The starting design was a nanobody, a single antibody domain, modelled against an antibiotic biosynthesis monooxygenase from Alphaproteobacteria.

Target sequence: MSGFVIIVDFRLKEGALAAFRPMIDANATASVRDEPGCRRFDVVEPEEEPGRILIYEIYDDAAAFEYHCRTPHFLNFDAQSAPLLNEKKIIRAALVCEGSS

Starting nanobody: QVQLVESGGGLVQAGGSLRLSCTASGRALSDYNVAWFRQAPGKEREFLATVYAENGIKYYMDSVKGRFTISRDKGKNTVYLQMDSLKPEDTAVYYCTARKSIFSVTLYWGQGTQVTVSS

The predicted pose of the binder on its target:
């Protein structure tokens, strides 16, 4: 089954990581728990890059991602985290191969 | 370039009401996601409420849900925060913010307006 992938690259303001992590972690947990169309939502800290957080998300399709953007947990995260960001880059992609069984 | 000006703050007794205004110049505020934050003395800035441009969705933190209402007036290029049933703990400087989309990091801030709720 194909999927719809979102990759987000957050660059945080100096000193914002401690505040940001609880916000994004809560959004990640709620997304997988409460959204039928969210297959995966990983929060990733690149090694030796303080203040950078990568997100790897898989949805059933683009409509499932659109639904995600309307959920209470996303709205909470989005609104609270906005002042903490220096940069936010987003890639929208098709899942073309999943390396699992 | 959006310039935001808050107004409508002041002194009010507990249980009272105030309506804050956030008026923009330079751009149509209806094209922006608008949020209200507040900061009380000695505390961190707190998100309160937002209205999204794309879908009109409104979101409120539990601490203000049912008491505060966010709304738009496109004709006046203004977003309001109606604050009812005010409590002394609502005392803070209130800020509006504007952001073009959930994908934008450029966040415009007003100068703030003081709200003081006396017991």
């Amino acid at each position: 089954m194909s999927g719809f992938v979102i990759i987000v690259d957050f660059r945080l303001k100096e000193g914002a990581l401690a505040a940001f992590r609880p916000m994004i972690d809560a959004n990640a947990t709620a997304s997988v728990r409460d959204e039928p169309g969210c297959r995966r939502f990983d929060v990733v800290e690149p090694e030796e890059e303080p203040g950078r957080i990568l997100i790897y998300e898989i949805y059933d399709d683009a409509a499932a991602f659109e639904y995600h953007c309307r959920t209470p947990h996303f709205l909470n995260f989005d609104a609270q985290s906005a002042p903490l960001l220096n940069e936010k880059k987003i890639i929208r992609a098709a899942l073309v191969c999943e390396g699992s069984s | 370039q959006v310039q935001l000006v808050e107004s409508g703050g002041g002194l009010v007794q507990a249980g009272g009401s105030l309506r804050l205004s956030c008026t923009a110049s330079g751009r149509a505020l209806s094209d922006y996601n608008v949020a209200w934050f507040r900061q009380a003395p000695g505390k961190e800035r707190e998100f309160l409420a937002t209205v999204y441009a794309e879908n009109g969705i409104k979101y409120y933190m539990d601490s203000v849900k049912g008491r505060f209402t966010i709304s738009r007036d496109k004709g006046k290029n203004t977003v309001y925060l109606q604050m009812d049933s005010l409590k002394p703990e609502d005392t803070a400087v209130y800020y509006c913010t504007a952001r073009k989309s959930i994908f934008s990091v450029t966040l415009y801030w007003g100068q703030g307006t003081q709200v003081t709720v006396s017991s």

Residues are numbered sequentially along each chain, not by an antibody scheme. All structures and binding changes described here were predicted by computation, and none was observed in an experiment.

The nanobody lay across a helical stretch of the target and an adjoining strand. From its CDR2 loop, Tyr52 touched the target's Leu75 and hydrogen-bonded to Asp78, Ile57 met Arg70, and Tyr59 covered Pro72, Leu75 and Asn76. From CDR3, Arg99 formed a salt bridge with the target's Asp78, while Ile102, Phe103 and Val105 reached the region spanning Leu85 to Ile90. The binder's Leu107 and framework residues Phe37, Arg45 and Trp109 gathered around the target's Pro83, and framework Phe47 rested on Ala79 and Gln80.

Each candidate made one swap in the running best, initially this design, and was compared with it.

## Candidate 1: position 55

Asn55Thr, in CDR2, was predicted to be beneficial. Asparagine had only grazed the target's Arg70, and threonine held no consistent contact in this model, so the contacts did not explain the gain. The swap was carried forward in the new running best.

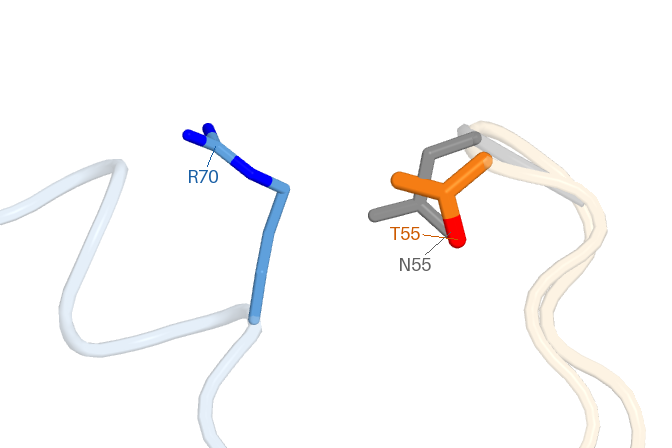
Asn55Thr is shown near Arg70, with the old side chain gray, the new one orange and target residues blue. Only one of the repeated predictions is pictured each time, with dashes for its possible hydrogen bonds; some don't hold up in repeat predictions, and the text doesn't count them.

## Candidate 2: position 59

With Tyr59Lys, predicted affinity decreased sharply. This CDR2 tyrosine had lain against the target's Pro72, Leu75 and Asn76, with a hydrogen bond to Asn76. The lysine variant could not be placed reliably, leaving its contacts unknown. A flexible, charged chain was plausibly a poor substitute for a flat ring on this largely nonpolar patch.

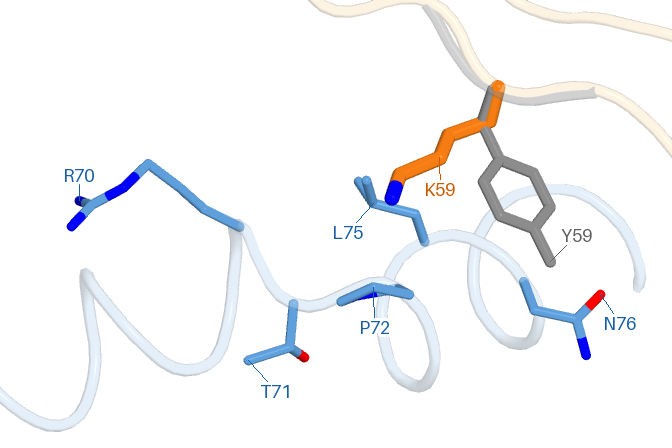
Tyr59Lys is laid onto the earlier design's pose, beside the target's Arg70, Thr71, Pro72, Leu75 and Asn76.

## Candidate 3: position 100

Lys100Glu was predicted to be neutral and was not kept. Neither side chain at this CDR3 position engaged the target consistently, which probably explained why reversing the charge mattered so little. Elsewhere in this model, the binder's Thr55 settled against the target's Arg70.

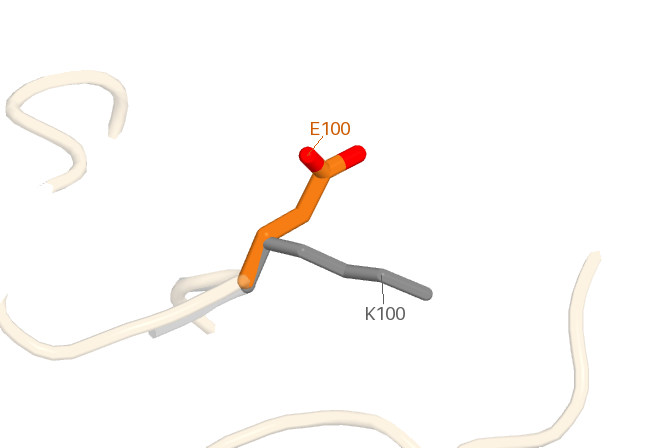
Lys100Glu is shown with no target residue close enough to draw.

## Candidate 4: position 107

The calculation strongly disfavored Leu107Arg. Leucine, in CDR3, had nestled against the target's Ala82 and Pro83, whereas arginine merely brushed Ala82. The binder's Phe37 also lost the target's Pro83, Phe47 lost Gln80, and Tyr59 shifted from Pro72 toward Ala79, although Thr55 reached Arg70. A long, charged side chain apparently unsettled this nonpolar cluster and the surrounding fit.

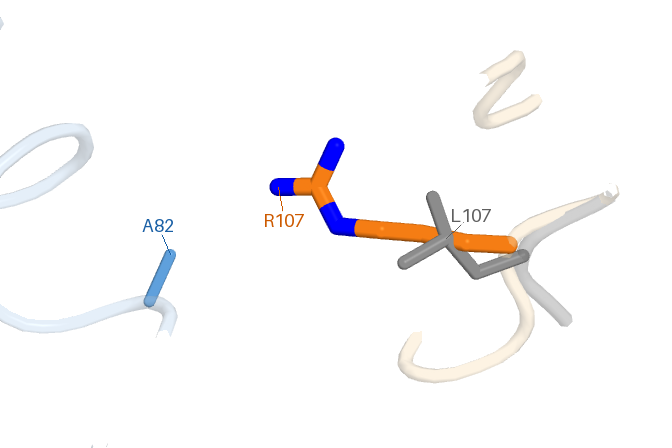
Leu107Arg is shown near the target's Ala82, with the old binder laid onto the new pose.

## Candidate 5: position 99

Arg99Met was far inferior by the score. The CDR3 arginine had paired with the target's Asp78 and leaned on Ala82. Methionine is also long, but has no charge with which to form a salt bridge. That loss was a likely cause, though the variant's binding arrangement was too uncertain to inspect.

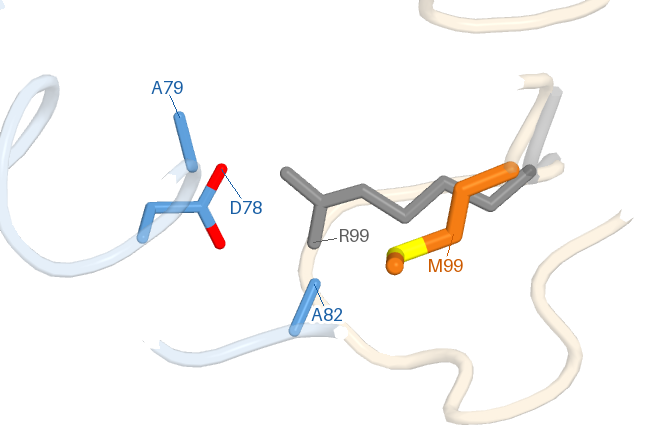
Arg99Met is shown with the target's Asp78, Ala79 and Ala82.

## Candidate 6: position 100

Lys100Ala left predicted affinity essentially unchanged, and lysine stayed. Alanine likewise had no lasting contact with the target, and the binder's Thr55 again met the target's Arg70. Together with the glutamate result, this suggested that the side chain contributed little, even though its neighbor Arg99 sat in the interface.

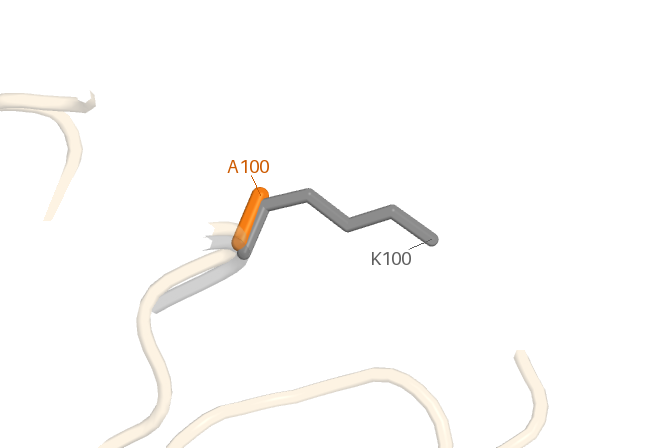
Lys100Ala is shown without target residues, as none lies near enough.

## Candidate 7: position 52

The predicted effect of Tyr52Arg was positive. Arginine kept this CDR2 position's packing on the target's Leu75 and replaced the hydrogen bond to Asp78 with a salt bridge. The binder's Thr50 also gained contact with the target's Ala79, and Ile57 with Leu75, although Arg99 came close to the similarly charged Lys88.

Arginine probably suited the site because its hydrocarbon stem could lie on leucine while its charged tip reached aspartate. This candidate, carrying Asn55Thr + Tyr52Arg, became the running best.

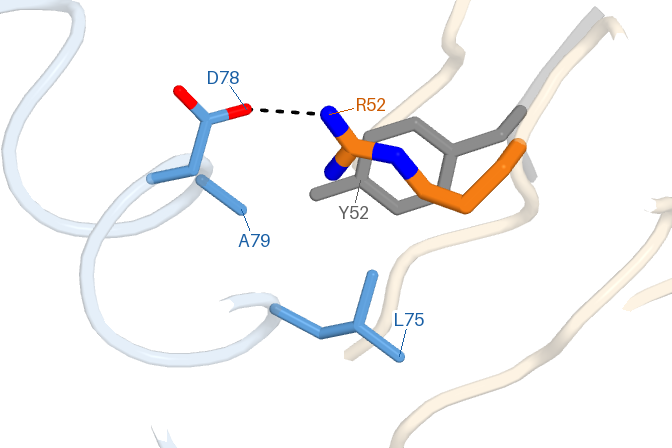
Tyr52Arg is shown with the target's Leu75, Asp78 and Ala79.

## Candidate 8: position 59

Tyr59Trp was predicted to be strongly deleterious. Tryptophan covered the target's Pro72, Leu75 and Asn76 just as tyrosine had, so the contacts alone did not account for the drop. The larger ring may have fitted less well, or tyrosine's hydroxyl may have mattered. Aromatic character was evidently not enough.

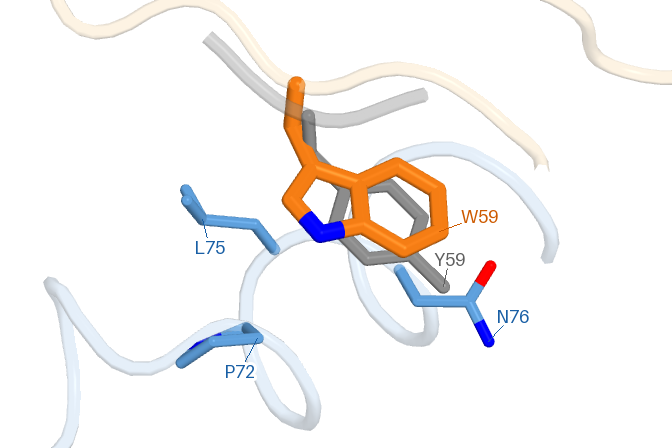
Tyr59Trp is shown with the target's Pro72, Leu75 and Asn76.

## Candidate 9: position 57

Ile57Val was inferior by the score. Isoleucine, in CDR2, had spanned the target's Arg70 and Leu75, but valine, one carbon smaller, reached only Leu75. The binder's Arg52 also traded its salt bridge with the target's Asp78 for a hydrogen bond to the backbone of Cys69. Either the shorter reach or this rearrangement could have been responsible.

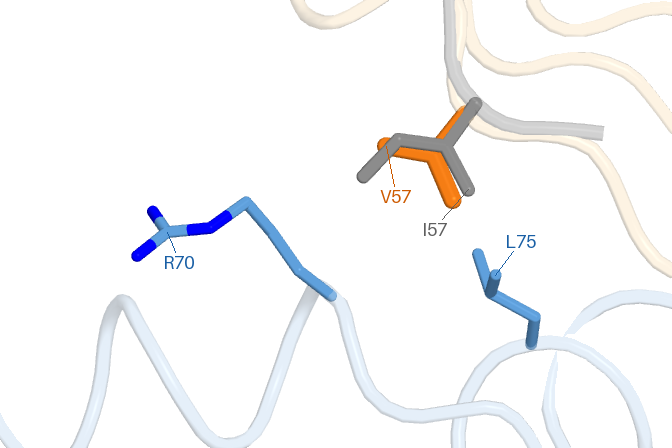
Ile57Val is shown with the target's Arg70 and Leu75.

## Candidate 10: position 59

Predicted affinity decreased with Tyr59Leu, though less steeply than with lysine or tryptophan. Leucine still touched the target's Pro72, Leu75 and Asn76, so no lost partner explained the result. Taken together, the swaps here suggested a preference for tyrosine's particular size, flatness and hydroxyl, without separating those features.

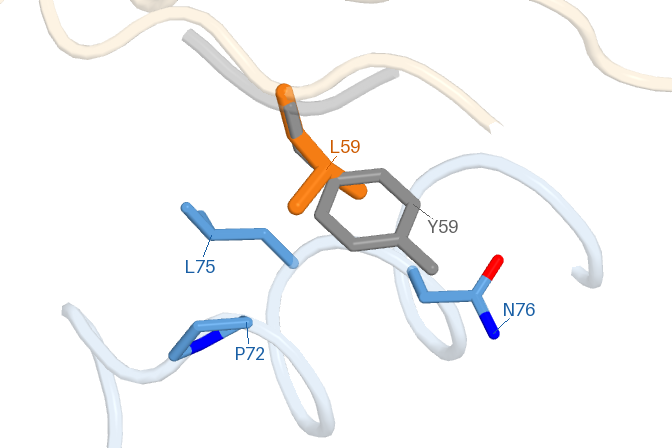
Tyr59Leu is shown alongside Pro72, Leu75 and Asn76 of the target.

## Candidate 11: position 35

Ala35Gly, in CDR1, had a large negative predicted effect. Alanine had made only glancing contact with the target's Ala79, and glycine made no stable contact. So small a loss hardly explained the outcome. Removing the methyl group may also have left a gap or loosened the nanobody's backbone.

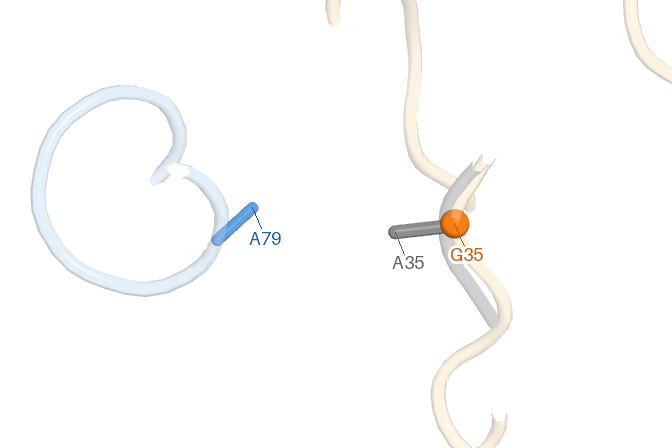
Ala35Gly is shown near the target's Ala79.

## Candidate 12: position 52

Arg52Ser was disfavored by the calculation. Arginine's packing on the target's Leu75 and its salt bridge to Asp78 both disappeared, and serine formed nothing lasting in their place. Tyrosine and arginine had each reached those residues, so the position appeared to need length, with a positive charge as an added advantage.

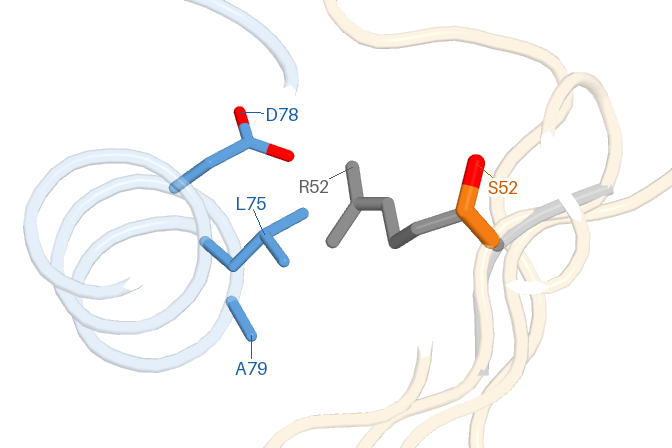
Arg52Ser is shown with the target's Leu75, Asp78 and Ala79.

## Candidate 13: position 99

With Arg99Trp, predicted affinity decreased greatly. Arginine had held the target's Asp78 through a salt bridge and a hydrogen bond to its backbone, and had touched Ala82. Tryptophan still hydrogen-bonded to Asp78 and lay against it and Ala79, but the binder's Ile102 lost its contact with Asp78.

As with methionine, the missing charge was the likely problem. The salt bridge seemed to outweigh any repulsion between arginine and the target's Lys88.

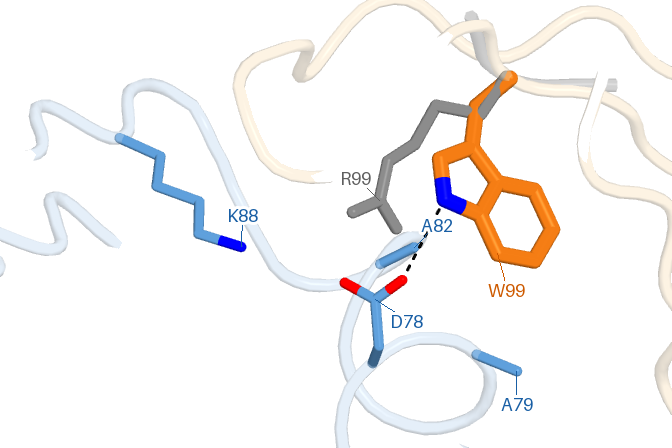
Arg99Trp is shown with the target's Asp78, Ala79, Ala82 and Lys88.

## Candidate 14: position 102

Ile102Trp, in CDR3, was heavily disfavored by the calculation. Isoleucine had sat against the target's Phe74 and Asp78. Tryptophan kept Phe74 and the backbone hydrogen bond to Lys88, left Asp78, and extended to Phe65, Cys69 and Ile90. The bulky ring may have crowded this hydrophobic site, showing that wider contact need not mean a better predicted fit.

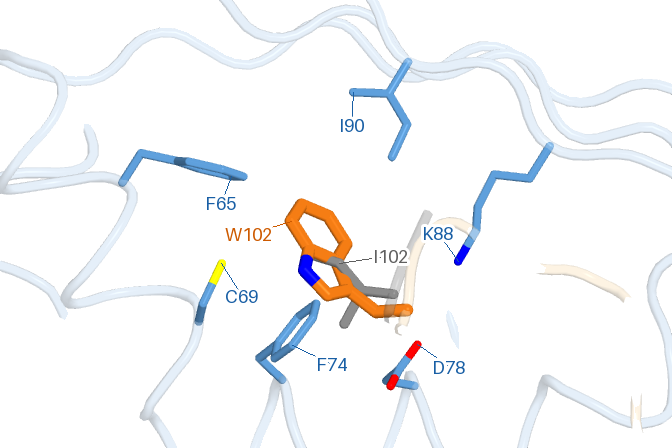
Ile102Trp is shown with the target's Phe65, Cys69, Phe74, Asp78, Lys88 and Ile90.

## Candidate 15: position 107

Leu107Ile was predicted to be deleterious, though less so than arginine. Isoleucine retained contact with the target's Ala82 and Pro83. Farther away, the binder's Arg52 switched from the target's Asp78 to the Cys69 backbone, Ile57 lost Leu75, and Arg99 moved away from Lys88. Branching closer to the backbone may have altered how the nanobody sat, suggesting that shape mattered here along with hydrophobicity.

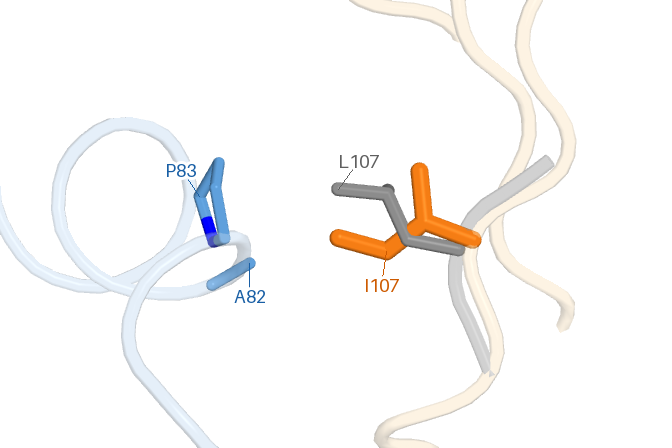
Leu107Ile is shown with the target's Ala82 and Pro83.

## Candidate 16: position 57

The predicted effect of Ile57Thr was strongly negative. Like valine, threonine kept the target's Leu75 but lost Arg70, and the binder's Arg52 again left Asp78 for the Cys69 backbone. In addition, the binder's Ile102 gained the target's Cys69 while Val105 lost Asn86. Threonine is close to valine in size, so its steeper decline may have reflected a polar hydroxyl placed beside Leu75.

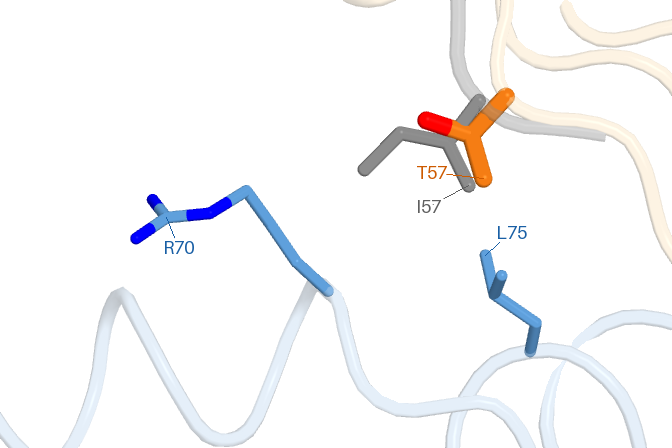
Ile57Thr is shown with the target's Arg70 and Leu75.

## The resulting design

The best design overall was candidate 7, with Asn55Thr + Tyr52Arg. It was far superior to the start by the score, and its interface was modelled with confidence. In that model, the binder's Thr55 lay against the target's Arg70, a contact that had varied between predictions.

Final nanobody: QVQLVESGGGLVQAGGSLRLSCTASGRALSDYNVAWFRQAPGKEREFLATVRAETGIKYYMDSVKGRFTISRDKGKNTVYLQMDSLKPEDTAVYYCTARKSIFSVTLYWGQGTQVTVSS

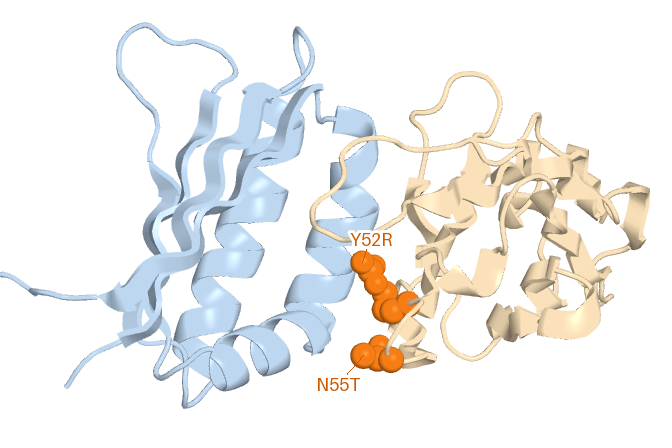
The whole final complex is shown with the target pale blue, the binder pale orange and the side chains that differ from the start as orange spheres.

## What the predictions favored

The predictions favored long, positively charged side chains around the target's Asp78, supplied by the binder's Arg52 and Arg99. Beside them, the helical surface from Arg70 to Asn76 was best matched by isoleucine at binder position 57 and tyrosine at 59, with threonine preferred to asparagine at 55.

The nonpolar sites favored particular shapes: the binder's Ile102 against the target's Phe74, Leu107 against Ala82 and Pro83, and Ala35 near Ala79. The binder's Phe103 and Val105 along the target's strand, and its framework residues around Pro83, also carried contacts but were not varied. Position 100 tolerated both alternatives tried.

The calculations argued against removing the charge at 99, shortening 35, 52 or 57, putting tryptophan at 59, 99 or 102, and placing a positive charge at 59 or 107. Even the conservative swaps at 57 and 107 lowered predicted affinity, so this target appeared to want a close match of shape around a well-paired Asp78.